# A minibinder against an Hpt domain-containing protein

The target was an Hpt domain-containing protein.

Target sequence: MNRASSQAQFDGQVSAIRDQFLAGLPDRILEMEALCVALRRAPDRGRIDQLGMHLHKIAGIAGSLGYARLGETARRADATVSQAPAEASAAALWHEIEAQVEQCLDDMEDALDALDRSA

Starting binder sequence: SFLLMELKTKKGINLKVIPIPEEDADEDDVDEYSFLVRFTLDGKARYVFITKDGIYISERLGPVSEEEEKKIIEIAKEARELAKEALAEVLAAR

In silico complex, binder last:
Amino acid sequence: MNRASSQAQFDGQVSAIRDQFLAGLPDRILEMEALCVALRRAPDRGRIDQLGMHLHKIAGIAGSLGYARLGETARRADATVSQAPAEASAAALWHEIEAQVEQCLDDMEDALDALDRSA
Amino acid sequence: SFLLMELKTKKGINLKVIPIPEEDADEDDVDEYSFLVRFTLDGKARYVFITKDGIYISERLGPVSEEEEKKIIEIAKEARELAKEALAEVLAAR
Repeated sequence: MNRASSQAQFDGQVSAIRDQFLAGLPDRILEMEALCVALRRAPDRGRIDQLGMHLHKIAGIAGSLGYARLGETARRADATVSQAPAEASAAALWHEIEAQVEQCLDDMEDALDALDRSA
Repeated sequence: SFLLMELKTKKGINLKVIPIPEEDADEDDVDEYSFLVRFTLDGKARYVFITKDGIYISERLGPVSEEEEKKIIEIAKEARELAKEALAEVLAAR
């Protein structure tokens, strides 16, 4: 068994997954920013749940790609949204996660900025 | 979910735009939407929020110089007109 060849294939797959994740970040950031704008105007459980879907997807992969703080921050915010009862106050829930969502946005922009510098 | 529009300025700057209805908006009235805009200028991502009250430039990626601000605002003004036109077409089609 050629371990060097198997390791190269593994690294190539991780790099491709990271490239795809980063390629999707501009759209994800913009959609999450739009949700934040709407929620600051009027907290709404449906839009919080849409943020939760973004947070869940980020939490599921970001740590494995080397974005540890992004992954952990997204995991905490996702857990808060997912564990909230259906009748929870949307305003209270939004204020509970808002700083974590802003941190995720900062960390995603930092990831894009680091990519641009290395190109 | 929000509508994501992809537009291009006359000088070829690619725009990603999300229209966001104002509070209590008539969602059939294009003039009752704000626009969140992303584009790249001189290798840097720029975010601009366009409302009826003004054009607000994000400083998430750091401070914006006066010269950068002038360029970004010019692009944002064109983006507003393009976004209004594109949104009006979408609304008329439903």

All structures and binding outcomes described here were predicted by computation, and none was measured.

## The binder's sheet and its surroundings

The first variant, F2Y/I20L, was expected to bind less well than the starting design, which served as the baseline. The binder's loop residue Phe2 had rested against target Ala34, Leu35 and Arg47, while its Ile20, in strand 2, had covered target Ala34 and Val37. The variant could not be placed reliably on the target. An added hydroxyl or a shifted branch point may have fitted this largely nonpolar patch poorly, and neither mutation was kept.

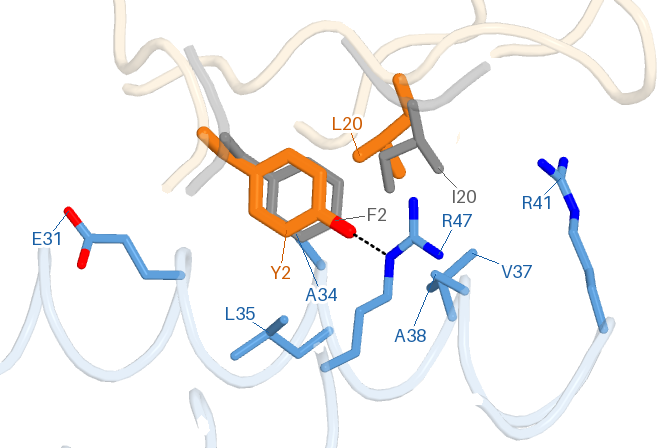
F2Y/I20L, with old side chains in gray, new ones in orange and target residues in blue, including Ala34, Leu35, Val37 and Arg47. Only one of the repeated predictions is pictured each time, with dashes for its possible hydrogen bonds; some don't hold up in repeat predictions, and the text doesn't count them.

The P21I/L36F variant was predicted to be a far worse binder than the baseline. The backbone of binder Pro21, in strand 2, had hydrogen-bonded to target Arg41, and binder Leu36, in strand 3, had sat against target Leu30, Glu33 and Ala34. No dependable complex emerged. A phenyl ring might have crowded the target helix, or losing proline might have loosened the backbone, and the pair was discarded.

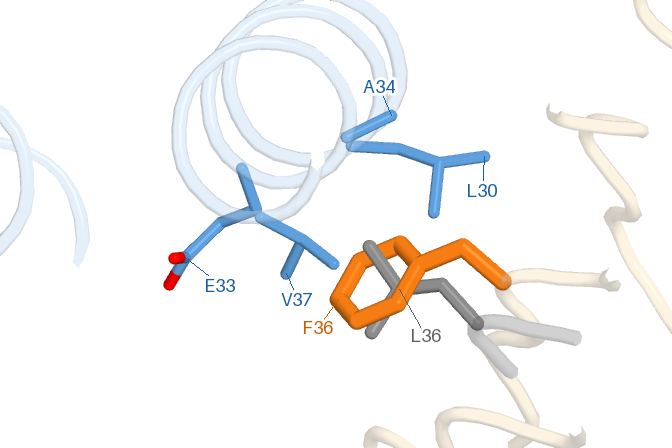
L36F beside target Leu30, Glu33, Ala34 and Val37.

When E27P/K70E was applied, modelled binding stayed about the same. Binder positions 27, in a loop, and 70, in helix 1, had no lasting contact with the target before or after. That probably explained why a stiffer backbone and a charge reversal were tolerated. The starting design remained the baseline.

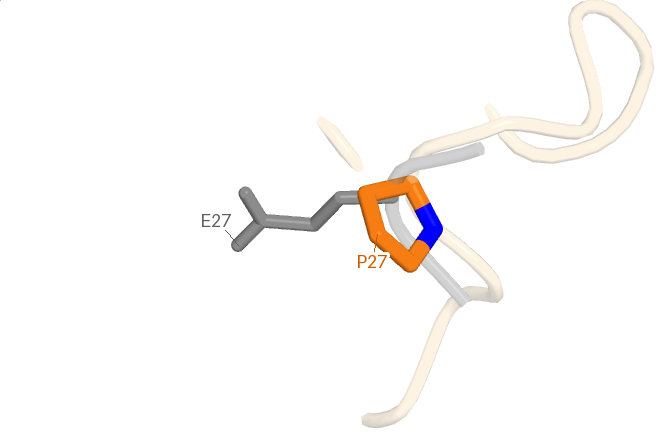
E27P, with no target residue near enough to be drawn.

## The loop around binder position 60

With P21Y/R60Y in place, binding was expected to fall far below the baseline. The binder's Arg60 had formed salt bridges with target Glu33, Glu102 and Asp106, hydrogen-bonded to the Glu102 backbone and leaned on Leu105. Tyrosine could offer this acidic cluster no positive charge. However, the variant also replaced binder Pro21, the backbone partner of target Arg41, and gave no trustworthy bound structure, so the cause stayed open. It was dropped.

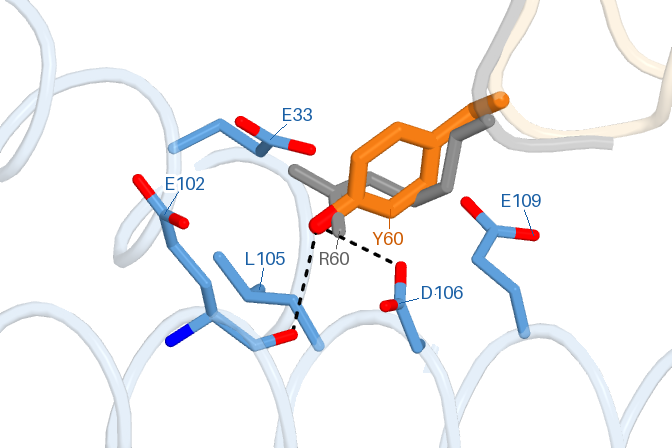
R60Y among target Glu33, Glu102, Leu105, Asp106 and Glu109.

The R60N/L61I variant was predicted to be a better binder than the baseline. Binder Asn60 gave up the arginine's salt bridges and simply lay against target Glu109. Where binder Leu61 had met only target Glu109, Ile61 also reached Leu112 and Asp113. Farther off, binder Phe2 and Ile20 picked up target Ala38, and the Ile20 backbone hydrogen-bonded to target Arg41.

There were other losses: binder Leu4 and Ile18 left target Asp27 and Glu31, respectively, and binder Arg38 lost its salt bridge to target Glu109. The new packing may have outweighed these costs, although that did not show that asparagine itself helped. Both mutations entered the baseline.

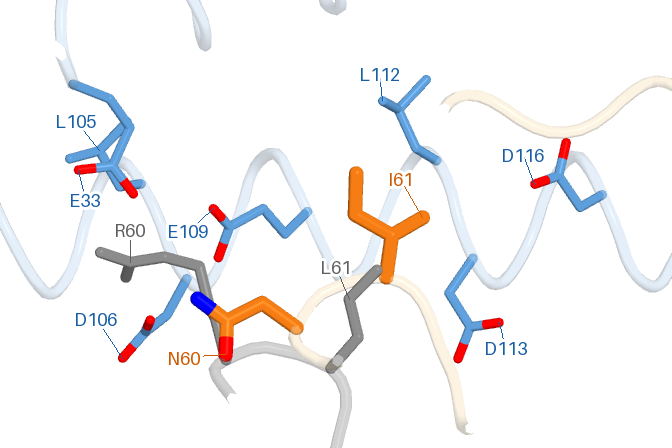
R60N/L61I with target residues including Glu33, Asp106, Glu109, Leu112 and Asp113.

## Strand 4 and the neighbouring loop

When Y47T/E81V was applied, predicted binding weakened sharply. The binder's Tyr47, in strand 4, had spread its ring over target Pro26, Ile29 and Leu30 and hydrogen-bonded to the Pro26 backbone. Binder Glu81, in helix 1, had made no stable contact. The variant found no reliable position on the target. Threonine was too short to copy the tyrosine's contacts, but valine, a poor helix former, could also have disturbed the binder's fold. The baseline stood.

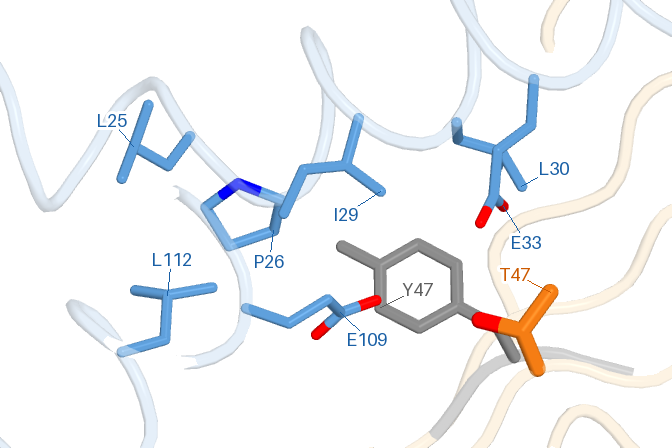
Y47T near target Pro26, Ile29, Leu30, Glu33 and Glu109.

Once K44E/Y47Q was introduced, binding was expected to decrease greatly. In strand 4, binder Lys44 had touched target Asp116, whereas Glu44 held no regular contact, plausibly because like charges repel. The binder also docked differently: its Gln47 lay against target Phe10 and Ser64, hydrogen-bonding to the latter, instead of occupying the tyrosine's patch. These new contacts belonged to a less favored arrangement, and the variant was set aside.

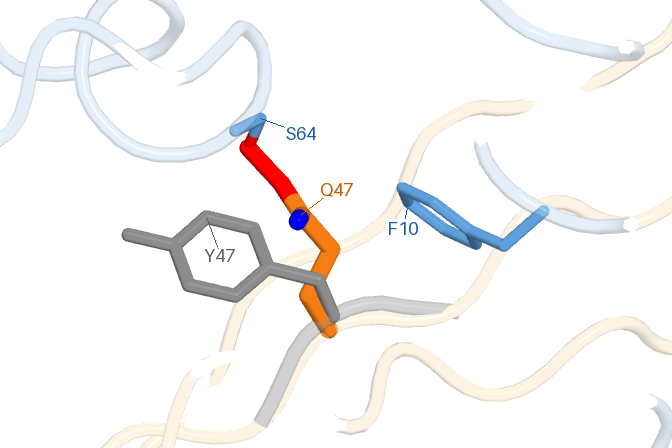
Y47Q near target Phe10 and Ser64, with the old binder laid onto the new pose.

The N60R/G62V variant was computed to be a better binder than the baseline. Binder Asn60 had only rested on target Glu109, while the restored arginine formed salt bridges with target Glu33, Glu102, Asp106 and Glu109 and lay along Leu105. Binder Val62 settled against target Asp113, which glycine had only grazed. The binder's Ile61 added contacts with target Asp106 and Asp110, though its Lys16 stopped packing against target Asp27.

Returning a positive charge to the acidic cluster was a plausible source of the gain, as was fuller packing of the loop. The baseline now carried Arg60, Ile61 and Val62.

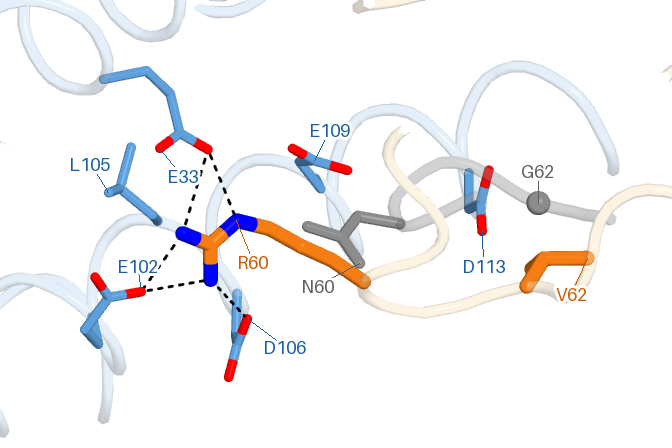
N60R/G62V with target Glu33, Glu102, Leu105, Asp106, Glu109 and Asp113.

When L4G/Y47I was applied, modelled binding became much weaker. Binder Leu4, in a loop, had brushed target Leu30, and glycine lost even that. Binder Ile47 only skimmed target Ile29, Glu33 and Glu109, without the tyrosine's packing or hydrogen bond. Salt bridges shifted too, as binder Arg38 moved from target Asp27 to Glu109 and binder Arg60 lost its bridge to that glutamate. Either the missing ring or a more flexible loop could have contributed, and neither mutation was retained.

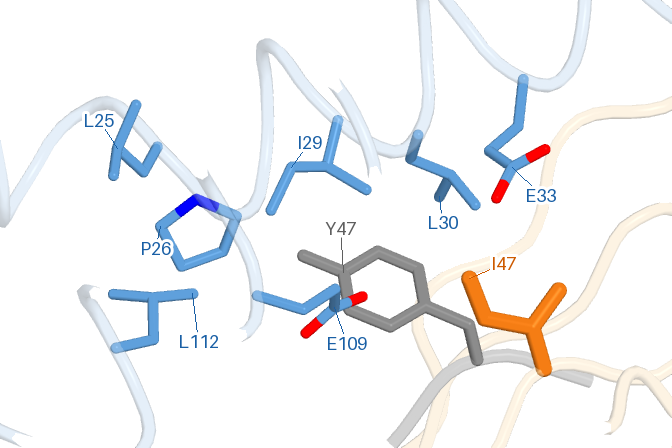
Y47I facing target Pro26, Ile29, Leu30, Glu33 and Glu109.

With S34A/R60Y, binding was expected to drop far below the baseline. Alanine removed the hydroxyl of binder Ser34, a strand 3 residue that had hydrogen-bonded to target Arg41. Tyrosine again removed the charge facing the target's acidic cluster. No convincing complex was obtained, perhaps because polar anchors were lost at separate sites at once. The baseline was unchanged.

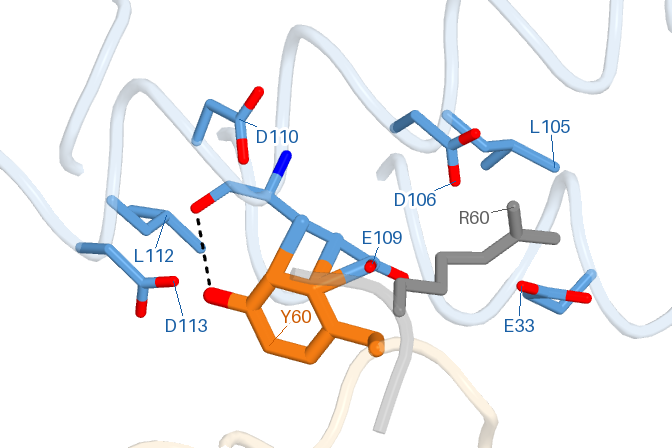
R60Y with target residues including Glu33, Leu105, Asp106 and Glu109.

## The sheet opposite target Leu30, Val37 and Arg41

The Y47T/F49Q variant was predicted to be a far better binder than the baseline. Binder Thr47 gave up the tyrosine's contacts and only lightly met target Leu30, Glu33 and Glu109. Along the same strand, Gln49 kept the phenylalanine's contact with target Val37 and added a hydrogen bond to target Arg41. Binder Leu4 and Lys16 regained packing against target Asp27, as did binder Ile18 against target Glu31. Meanwhile binder Phe2 left target Ala38, and the binder's Glu23 and Ile20 backbone disengaged from target Arg41.

Glutamine seemed well suited here, offering methylene groups to a valine and an amide to an arginine. Y47T had also been part of a much poorer variant, a reminder that a pair's outcome cannot simply be assigned to either member. Both mutations were carried forward.

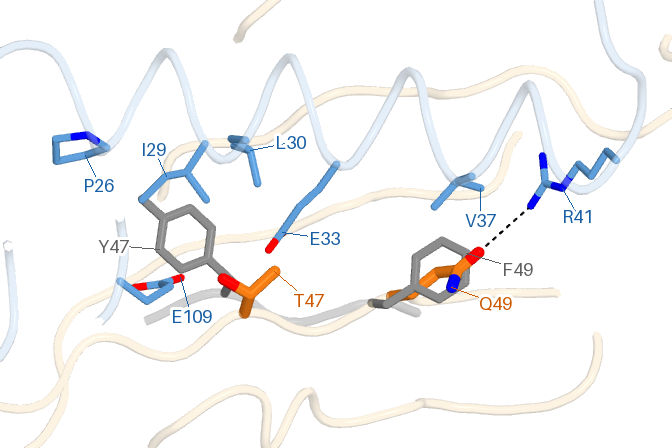
Y47T/F49Q with target residues including Leu30, Glu33, Val37, Arg41 and Glu109.

When L36D/R60A was applied, predicted binding weakened greatly. Aspartate put a negative charge where binder Leu36 had nestled against target Leu30, Glu33 and Ala34, and alanine could not replace binder Arg60's salt bridges to target Glu33, Glu102 and Asp106. Both changes looked ill matched to an acidic surface, but without a reliable model of the complex this remained an inference. The variant was dropped.

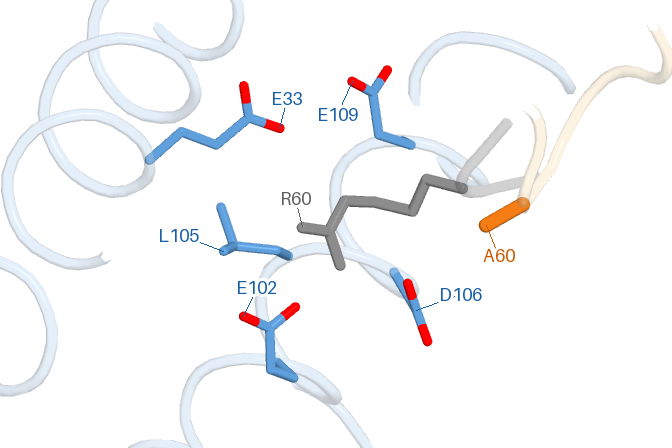
R60A near target Glu33, Glu102, Leu105, Asp106 and Glu109, with the variant laid onto the earlier design's pose.

Once T47Y/Q49P was introduced, binding was expected to decrease steeply. Binder Gln49 had engaged target Val37 and Arg41, while Thr47 had made only faint contact, and the variant yielded no credible bound arrangement. Since tyrosine had been accommodated in earlier baselines, proline was the likelier problem: it lacks both glutamine's amide and the backbone NH used in strand pairing. Neither change was kept.

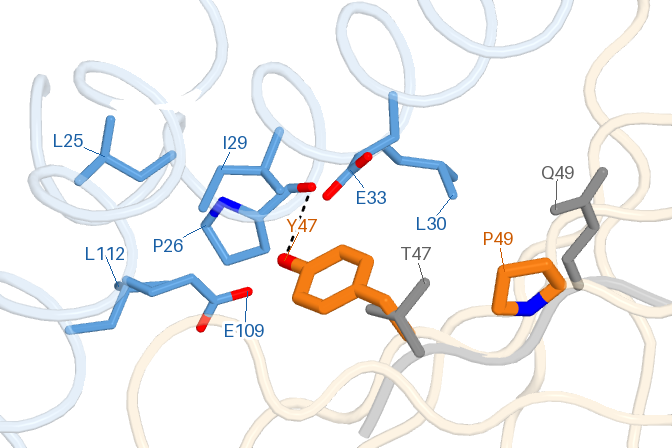
T47Y/Q49P with target residues including Pro26, Ile29, Leu30 and Glu33.

The Q49F/K70E variant was modelled as a far worse binder than the baseline. Binder Phe49 still met target Val37 but lost the hydrogen bond to target Arg41, while binder position 70 stayed out of the interface. K70E had already appeared in a variant with little effect, so this comparison pointed to glutamine at 49 as important, at least alongside Thr47. The baseline kept it.

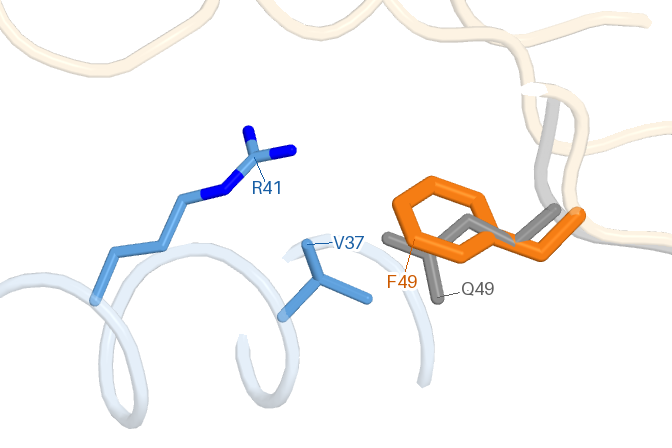
Q49F beside target Val37 and Arg41.

When Q49D/I61N was applied, predicted binding persisted about unchanged. The shorter binder Asp49 only grazed target Val37 and Arg41. Binder Asn61 exchanged isoleucine's packing against target Glu109 for hydrogen bonds to target Asp110 and the Asp106 backbone, and binder Ile20 recovered its contact with target Ala38 and its backbone bond to target Arg41. These gains may have offset a loss at 49, or aspartate's charge may have suited the nearby arginine. The variant was not adopted.

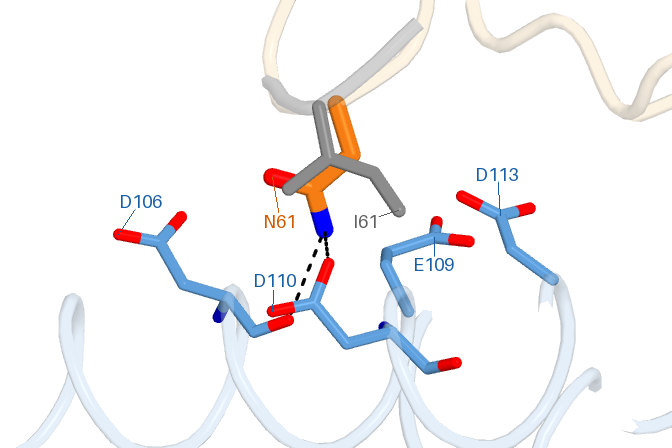
I61N with target Asp106, Glu109, Asp110 and Asp113.

With I18M/Q49L, binding was expected to decrease relative to the baseline. In strand 2, binder Met18 covered target Leu30, Glu31 and Ala34, just as isoleucine had. Binder Leu49 kept target Val37 but could not hydrogen-bond to Arg41. The binder's Phe2 gained target Ala38, while its Leu4 and Lys16 lost packing against target Asp27 and its Arg38 left target Pro26. The result fitted a preference for a polar residue at 49, though methionine might have shared the cost. The baseline stood.

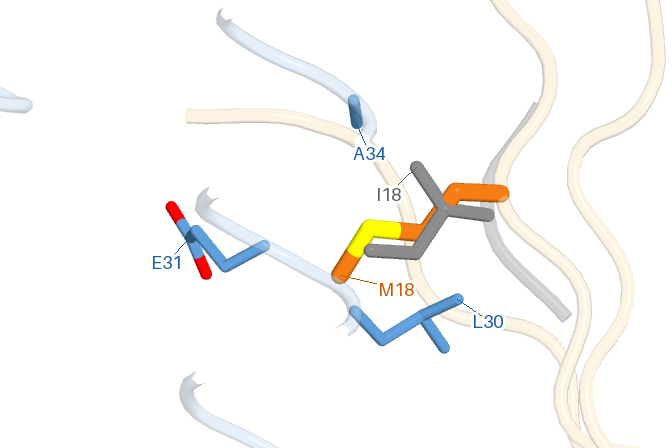
I18M against target Leu30, Glu31 and Ala34.

## The whole interface

The best design was the baseline established by Y47T/F49Q. It differed from the start by Y47T/F49Q/L61I/G62V and was predicted to bind far better, with a confidently modelled interface.

Final binder sequence: SFLLMELKTKKGINLKVIPIPEEDADEDDVDEYSFLVRFTLDGKARTVQITKDGIYISERIVPVSEEEEKKIIEIAKEARELAKEALAEVLAAR

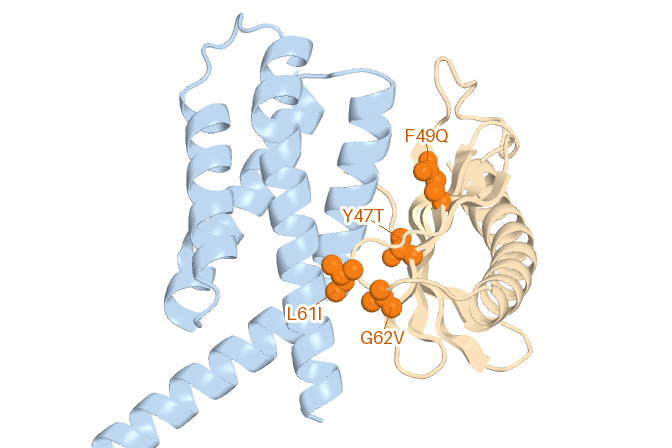
The whole final complex, with the target in pale blue, the binder in pale orange and side chains that differ from the start as orange spheres.

The predictions favored a nonpolar centre bordered by polar anchors. Binder Phe2, Ile18, Ile20 and Leu36 covered the target's helical surface around Leu30, Ala34 and Val37. Positive binder residues met the target's acids, with Lys16 at Asp27, Arg38 at Glu109, and Arg60 among Glu33, Glu102 and Asp106. Target Arg41 was held by the binder's Pro21 backbone, Glu22, Ser34 and Gln49.

The clearest predicted preference was for a polar side chain at binder position 49, with glutamine reaching both target Val37 and Arg41. A small threonine at binder position 47 sufficed beside it. The loop fared best with Arg60, Ile61 and Val62, although Val62 was not among the final contacts and asparagine was tolerated at 60 or 61 in particular pairings.

Because mutations always came in pairs, the changes to avoid were less certain individually. The predictions disfavored variants with phenylalanine, leucine or proline in place of binder Gln49, a ring or negative charge at 36, tyrosine or alanine at 60, or a replacement for Pro21, as well as those that removed Tyr47 while Phe49 remained.